# Changing a minibinder for a RidA family protein

The target, a RidA family protein: MPAPQECRPHPAHHAVPSPPETHPTKRSRIVETKAFNPWSWQDQFDFSQAVEVSGVQRTVYCAGQISCDANGKSLYPGDMEAQFHRALDNLEQVLDRAGGLKLADVVRLNYYVTDVPAFLEAVPKVGARLQAAGCKPASTVLCVLGLAQPESMIGLEATACA

The starting binder, 81 residues long: SAQKARNRKTAADGFRILDVIVKFKAMTDSGEADNTGSIALWRFFLQNYVLALELSEDPEARASAQEIKDKYRARTGEDLN

Modelled complex:
Amino acid sequence: MPAPQECRPHPAHHAVPSPPETHPTKRSRIVETKAFNPWSWQDQFDFSQAVEVSGVQRTVYCAGQISCDANGKSLYPGDMEAQFHRALDNLEQVLDRAGGLKLADVVRLNYYVTDVPAFLEAVPKVGARLQAAGCKPASTVLCVLGLAQPESMIGLEATACA
Amino acid sequence: SAQKARNRKTAADGFRILDVIVKFKAMTDSGEADNTGSIALWRFFLQNYVLALELSEDPEARASAQEIKDKYRARTGEDLN
């Protein structure tokens, strides 16, 4: 669930140098992100209306992640919260394999769910995990008739930048 | 029809979202947890579900919308917008 308190402008009114340095002879490779929210109703949720990303060296498009083990066997049938956490675990493993990326590097996150009330009920706990990881992407939630595996209740499609 | 099936699913999910709001509001009101932000999210979705049902040409859908609003007030003490 997005953190509602993330509605403020960045501390651009502080005299702080930007951007941080990451390479000896060239502009920093630090990915810079800016959130743009033309209105505030989303401030109580864990997403931004738009995210600008600059300084990107790599973009990683992840395949949809569902609640399955390494052999593709479905886990936690009927349990949206457990499936949500497992799909995030799988996403983290994919990101790590793609050069040590983290959930904080995800700038776009699409949610495909088969049961919206169950998803909304799970959001407070799983949102806390996303907030703790610094994952504040532009997001879409779609209710779909089903996912590739019949028991899957949620699929996550992420794009990450470094 | 496909539209009646969609309306019935929207209504069923609306009642389930209402149940979620009531459960977590009780925890918030008692001081057991602070679910204020989550309740705002769930209320936002419920308002949109009710609006979709209210705008339907199907009298059954409109009746469901009214029932959700009535139960929301009865169970929470607040109007759903």

Two binder helices face a helical stretch of the target that includes Pro117, Leu120, Glu121 and Pro124, along with its loop residues Trp41, Phe45 and Asp115. All structures and effects on binding here are a model's predictions, presumably reasonable but not measured. Each candidate is made from the working design, the best so far, and compared with it.

## K23L and F24I

Problem: Binder Lys23 forms a salt bridge with target Glu121, and binder Phe24 rests against the same residue. Suppose K23L and F24I are introduced. What happens to binding?

Solution: It probably weakens greatly, and no reliable bound arrangement emerges. Losing the charge pair is a plausible cause, though the lost ring may also matter.

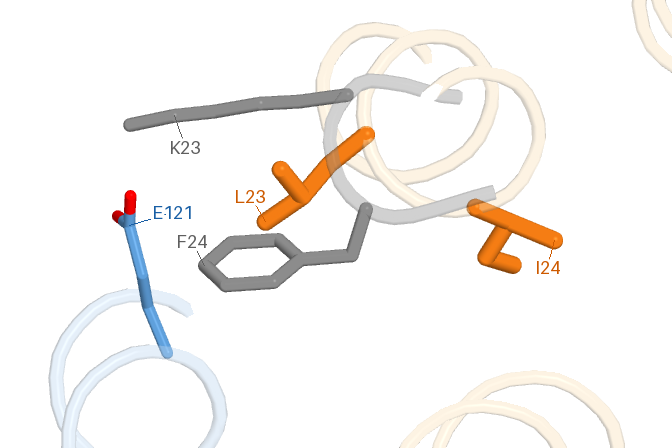
K23L and F24I, laid onto the earlier pose near target Glu121, with old side chains gray, new ones orange and target residues blue. Each close-up shows one of several predicted models, with close polar atoms joined by dashes; the text goes by what most predictions agree on, which may be fewer bonds.

## F45Y

Problem: Binder Phe45 lies against target Leu120. What is the expected affinity change for F45Y?

Solution: None to speak of, so phenylalanine stays. Tyrosine touches target Val116 as well as Leu120, and its ring probably does much the same job.

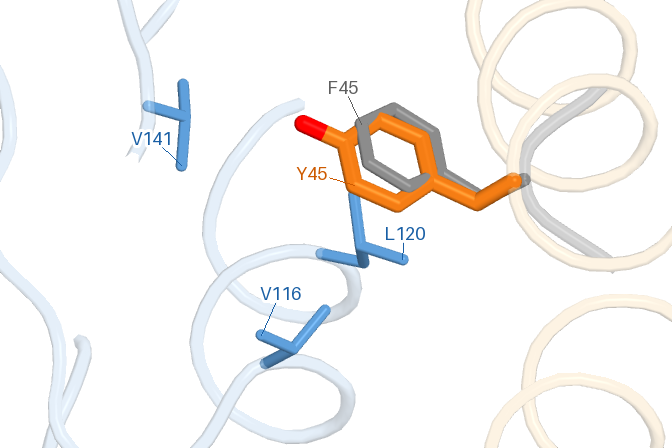
F45Y beside target Val116, Leu120 and Val141.

## F15R

Problem: Binder Phe15 has no lasting contact with the target. Suppose F15R is present. Does the design become a poorer binder?

Solution: No, a better one is predicted, and F15R enters the working design. Arginine makes no lasting contact either, so contacts do not explain the gain.

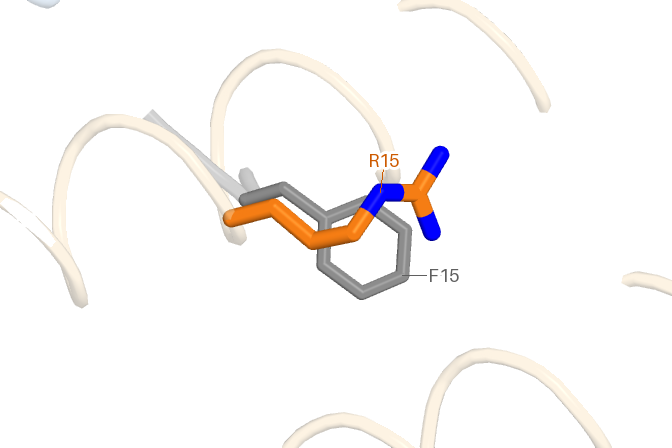
F15R, with no target residue close enough to draw.

## D13Q

Problem: Binder Asp13 sits against target Pro117. Does D13Q disrupt association?

Solution: Yes, the prediction is severe disruption, with no dependable placement of the binder. Glutamine is longer and neutral, so aspartate's short reach or its charge may matter.

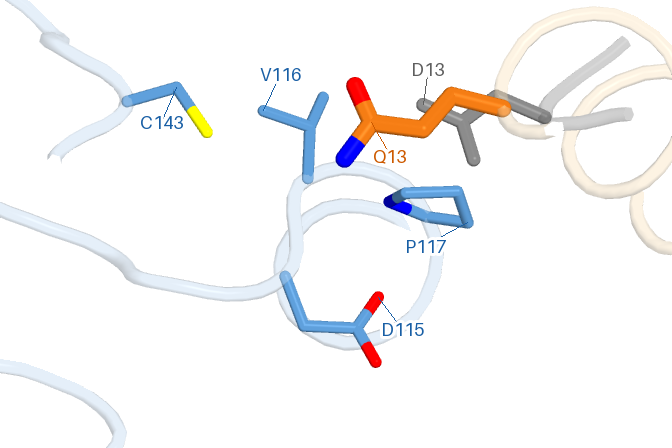
D13Q near target Asp115, Val116, Pro117 and Cys143.

## D13Q and Y49F

Problem: Binder Asp13 touches target Pro117, while binder Tyr49 only grazes target Val116. Should I expect D13Q with Y49F to leave binding intact, or change it?

Solution: Expect it to be much worse. Again the model cannot place the binder reliably. D13Q alone does similar harm, so this says little about removing the tyrosine's hydroxyl.

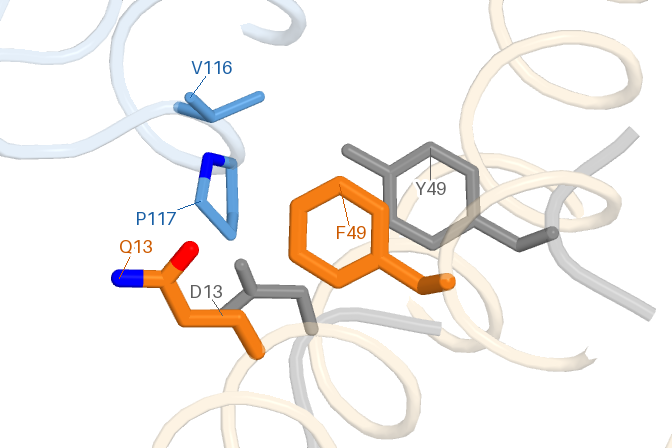
D13Q and Y49F near target Val116 and Pro117.

## F45I and Y49W

Problem: In the working design, binder Phe45 meets target Leu120 and the target's own Phe45, and binder Tyr49 brushes target Val116. What happens to binding if F45I and Y49W are introduced?

Solution: It likely weakens sharply. Isoleucine keeps target Leu120 but misses target Phe45, and tryptophan finds no steady partner. The lost contact between rings may contribute, but neither change is tested alone.

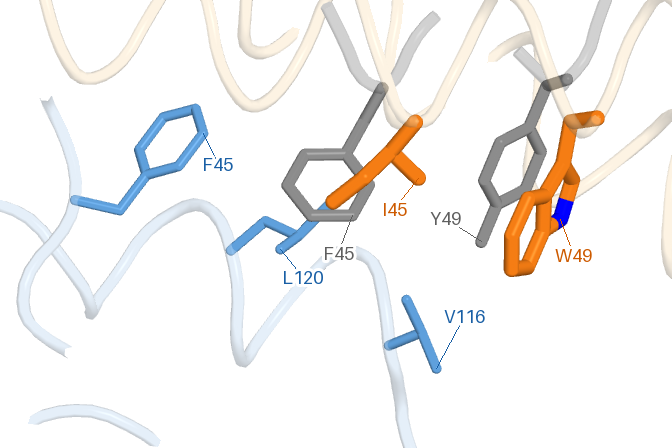
F45I and Y49W with target Phe45, Val116 and Leu120.

## V20I and K23R

Problem: Binder Val20 leans on target Glu121, the salt bridge partner of binder Lys23. What affinity change is expected from V20I with K23R?

Solution: An increase is predicted, and both are carried forward. Binder Ile20 reaches target Pro117 as well as Glu121, and arginine keeps the bridge. Binder Leu41 also gains target Pro124, and binder Phe44 gains target Phe45. Isoleucine's extra carbon may improve the fit against the proline ring, though this candidate cannot divide the credit.

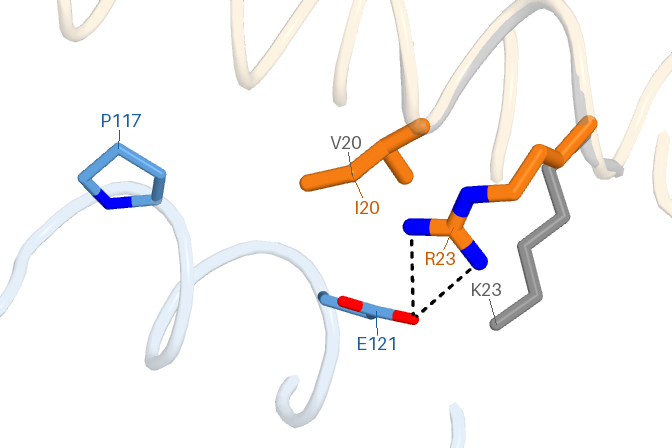
V20I and K23R beside target Pro117 and Glu121.

## G14M and R23K

Problem: Binder Gly14 has no steady target partner, and binder Arg23 pairs with target Glu121. With G14M and R23K present, is this a poorer binder?

Solution: Yes, far poorer in the prediction. Lysine keeps the salt bridge and methionine finds no partner, but the binder's second helix loses contacts with target Phe45, Glu121 and Pro124. Bulk in place of glycine might shift the helices, although the two changes are not separated here.

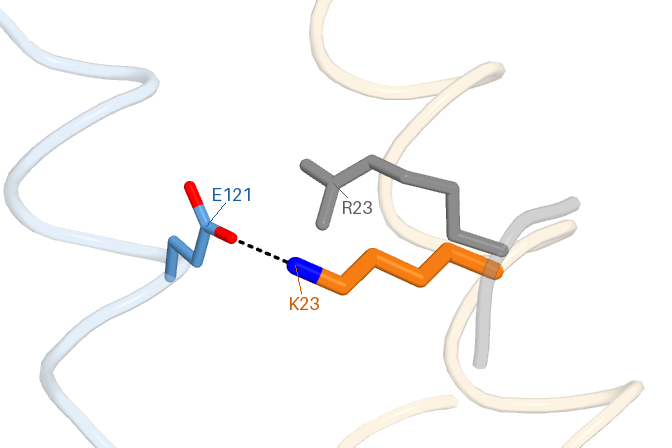
R23K beside target Glu121.

## S38V

Problem: Binder Ser38 rests on target Pro124. Does S38V disrupt association?

Solution: Yes, modelled association is weaker. Valine still touches the proline, but binder Leu41 loses target Val123 and Pro124, and binder Trp42 loses target Glu121. The branched side chain may hold its neighbours off the surface.

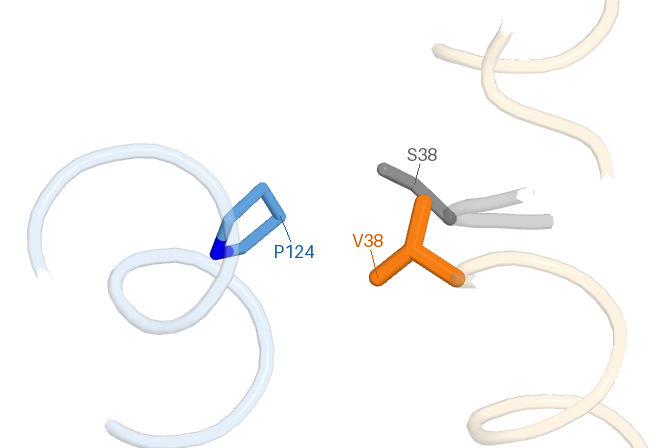
S38V beside target Pro124.

## I17E

Problem: Binder Ile17 lies against target Pro117 and Leu120. Should I expect I17E to leave binding intact, or alter it?

Solution: Expect a large turn for the worse. Glutamate touches the same two residues, while contacts elsewhere rearrange. Holding a charge against these nonpolar side chains probably costs it favorable interactions with water.

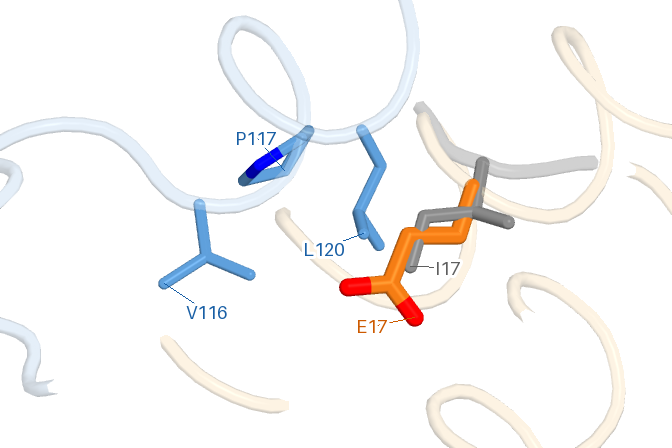
I17E with target Val116, Pro117 and Leu120.

## I20Y

Problem: Binder Ile20 spans target Pro117 and Glu121. Suppose I20Y is introduced. What happens to binding?

Solution: It probably falls steeply, and the model finds no trustworthy complex. The tyrosine ring may be too large for a space that accepts valine or isoleucine.

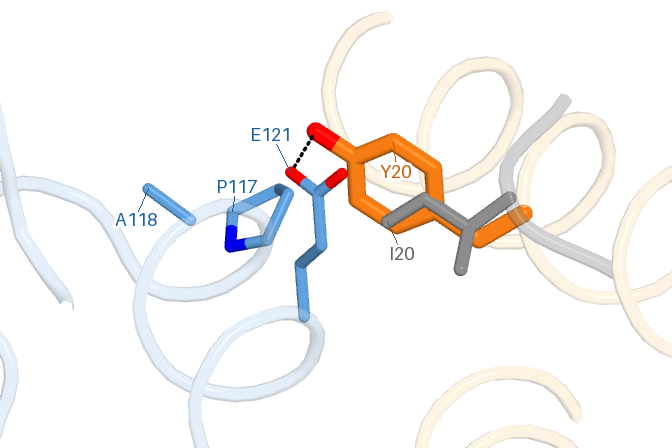
I20Y near target Pro117, Ala118 and Glu121.

## D13M

Problem: Binder Asp13 still contacts target Pro117. What is the expected affinity change for D13M?

Solution: A large predicted decrease. Methionine also touches the proline, so that contact is not enough. As with glutamine, a longer, neutral side chain seems a poor substitute for the short acid.

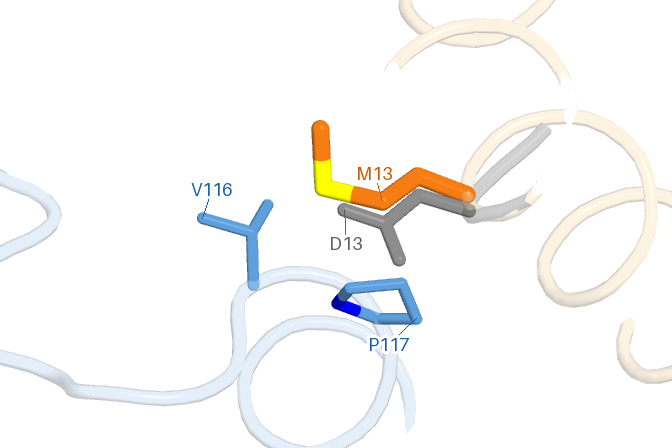
D13M beside target Val116 and Pro117.

## I20L and F44S

Problem: Binder Ile20 touches target Pro117 and Glu121, and binder Phe44 meets target Trp41 and Phe45. Suppose I20L and F44S are present. Is the result a poorer binder?

Solution: Yes, it is computed to bind less well. Leucine keeps only target Glu121, and serine makes no steady contact. Losing either the proline or the aromatic pair could explain the decline.

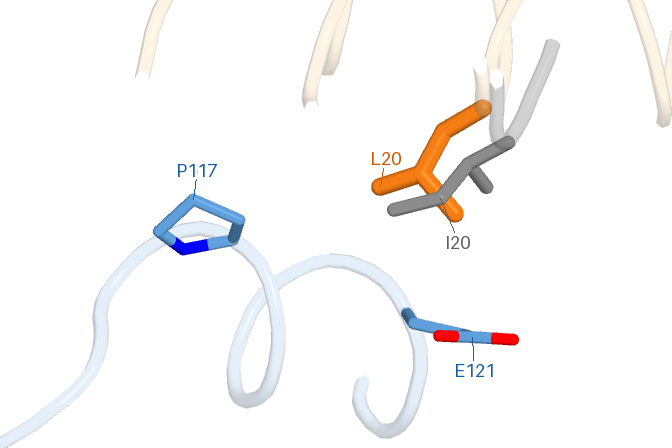
I20L beside target Pro117 and Glu121.

## W42A and F44W

Problem: Binder Trp42 hydrogen bonds to the backbone of target Leu120 and presses against target Leu120, Glu121 and Pro124. Binder Phe44 touches target Trp41 and Phe45. Do W42A and F44W disrupt association?

Solution: No, they are predicted to promote it, and both join the working design. Alanine gives up the hydrogen bond and only skims target Leu120, while binder Trp44 keeps both aromatic partners. Among other shifts, binder Ala40 gains target Gln44 and Phe45, and binder Phe24 gains target Pro124. Moving the bulk may let the helix settle against the target loop, but the gain belongs to the pair.

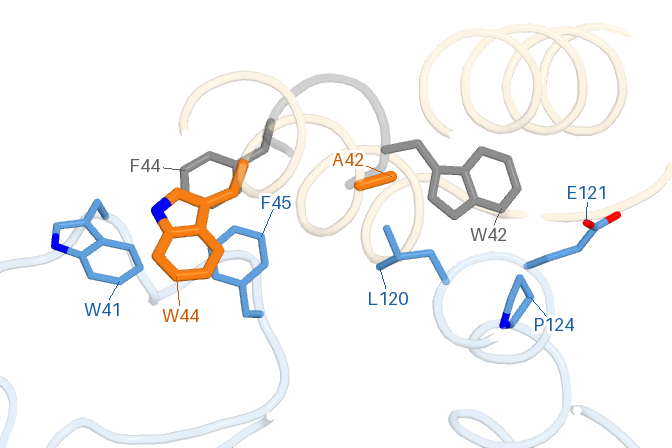
W42A and F44W with target Trp41, Phe45, Leu120, Glu121 and Pro124.

## R23K

Problem: Binder Arg23 forms the salt bridge to target Glu121. Should I expect R23K alone to leave binding intact, or change it?

Solution: Expect it to stay about intact; the working design keeps arginine. Lysine makes the same bridge, so either positive charge seems to serve. This hints that V20I and G14M drive the outcomes of their earlier pairs, though the surrounding design now differs.

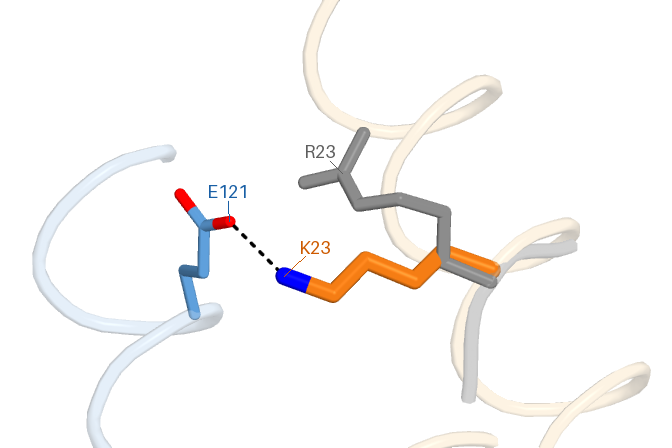
R23K facing target Glu121.

## G37S

Problem: Binder Gly37 lightly brushes target Gln44 and Phe45. What happens to binding if G37S is introduced?

Solution: Probably very little, and glycine stays. Serine makes only glancing contact with target Gln44 and Asp46, suggesting an edge position with room for a small side chain.

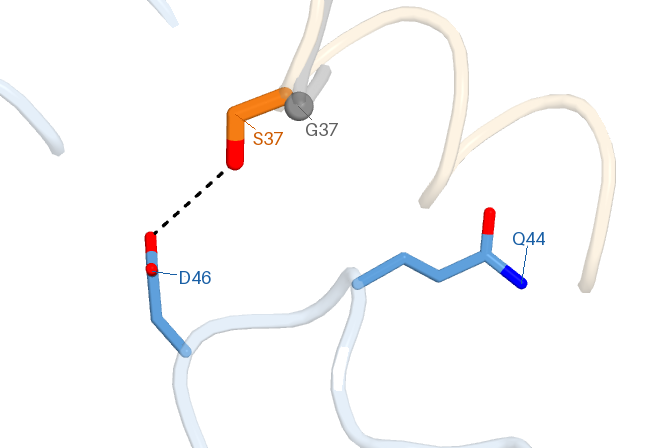
G37S near target Gln44 and Asp46.

## A40I

Problem: Binder Ala40 sits against target Gln44 and Phe45. What affinity change is expected for A40I?

Solution: The model predicts a decrease. Isoleucine meets target Trp41 instead, while binder Trp44 loses target Phe45 and binder Ser38 loses target Pro124. The larger side chain probably shifts how the binder sits.

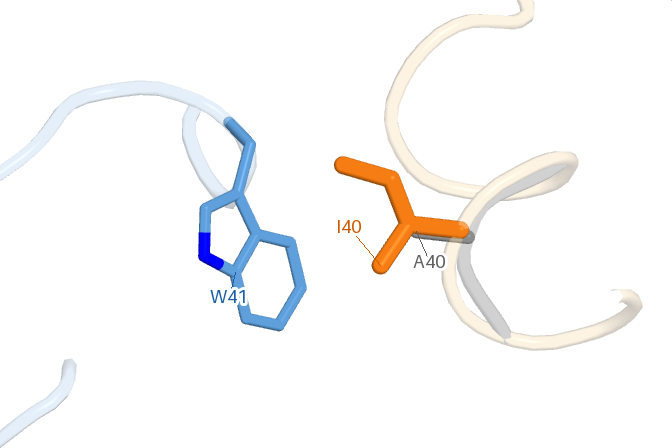
A40I near target Trp41, with the old binder laid onto the new pose.

## F45E and A52S

Problem: Binder Phe45 now covers target Val116, Leu120 and Val141, while binder Ala52 has no lasting target contact. With F45E and A52S present, is this a poorer binder?

Solution: Yes, a poorer one is predicted. Glutamate retains only target Leu120, and serine finds no partner. A charge on this nonpolar patch is the likelier cause, though a share for A52S cannot be excluded.

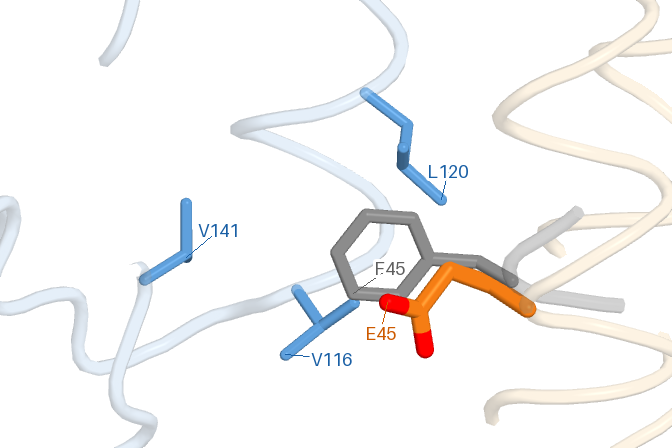
F45E with target Val116, Leu120 and Val141.

## The final design and what the target wants

The best design carries F15R, V20I, K23R, W42A and F44W. It is predicted to bind far better than the start, with a confidently modelled interface.

Its sequence: SAQKARNRKTAADGRRILDIIVRFKAMTDSGEADNTGSIALARWFLQNYVLALELSEDPEARASAQEIKDKYRARTGEDLN

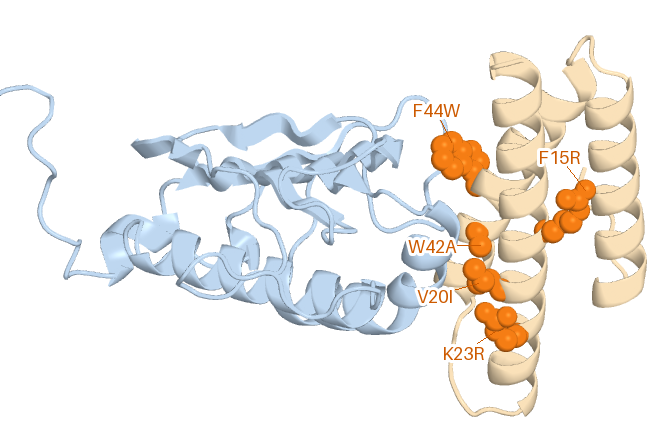
The final complex, with the target pale blue, the binder pale orange and side chains that differ from the start as orange spheres.

On the binder's first helix, the predictions favor nonpolar packing flanked by charges. Binder Ile17 covers target Pro117 and Leu120, Ile20 shares that proline, and Phe24 lies on target Glu121 and Pro124. Binder Arg16 pairs with target Asp115, and arginine or lysine at binder position 23 pairs with target Glu121. Aspartate is favored at binder position 13 and arginine at 15, for reasons the contacts do not reveal.

On the second helix, they favor aromatic rings among small neighbours. Binder Trp44, adopted together with Ala42, meets target Trp41 and Phe45. Binder Phe45 covers target Val116, Leu120 and Val141, and tyrosine does about as well there in the starting design. Binder Leu41 links the target's loop and helix, while binder Ser38 and Ala40 fare better than the bulkier replacements tried.

The predictions argue against acids facing target Leu120, a large ring at binder position 20 and longer neutral residues at 13. Less certainly, since the evidence comes from paired changes, they also discourage bulk at binder position 14, loss of the positive charge at 23 and removal of the rings at 24, 44 or 45.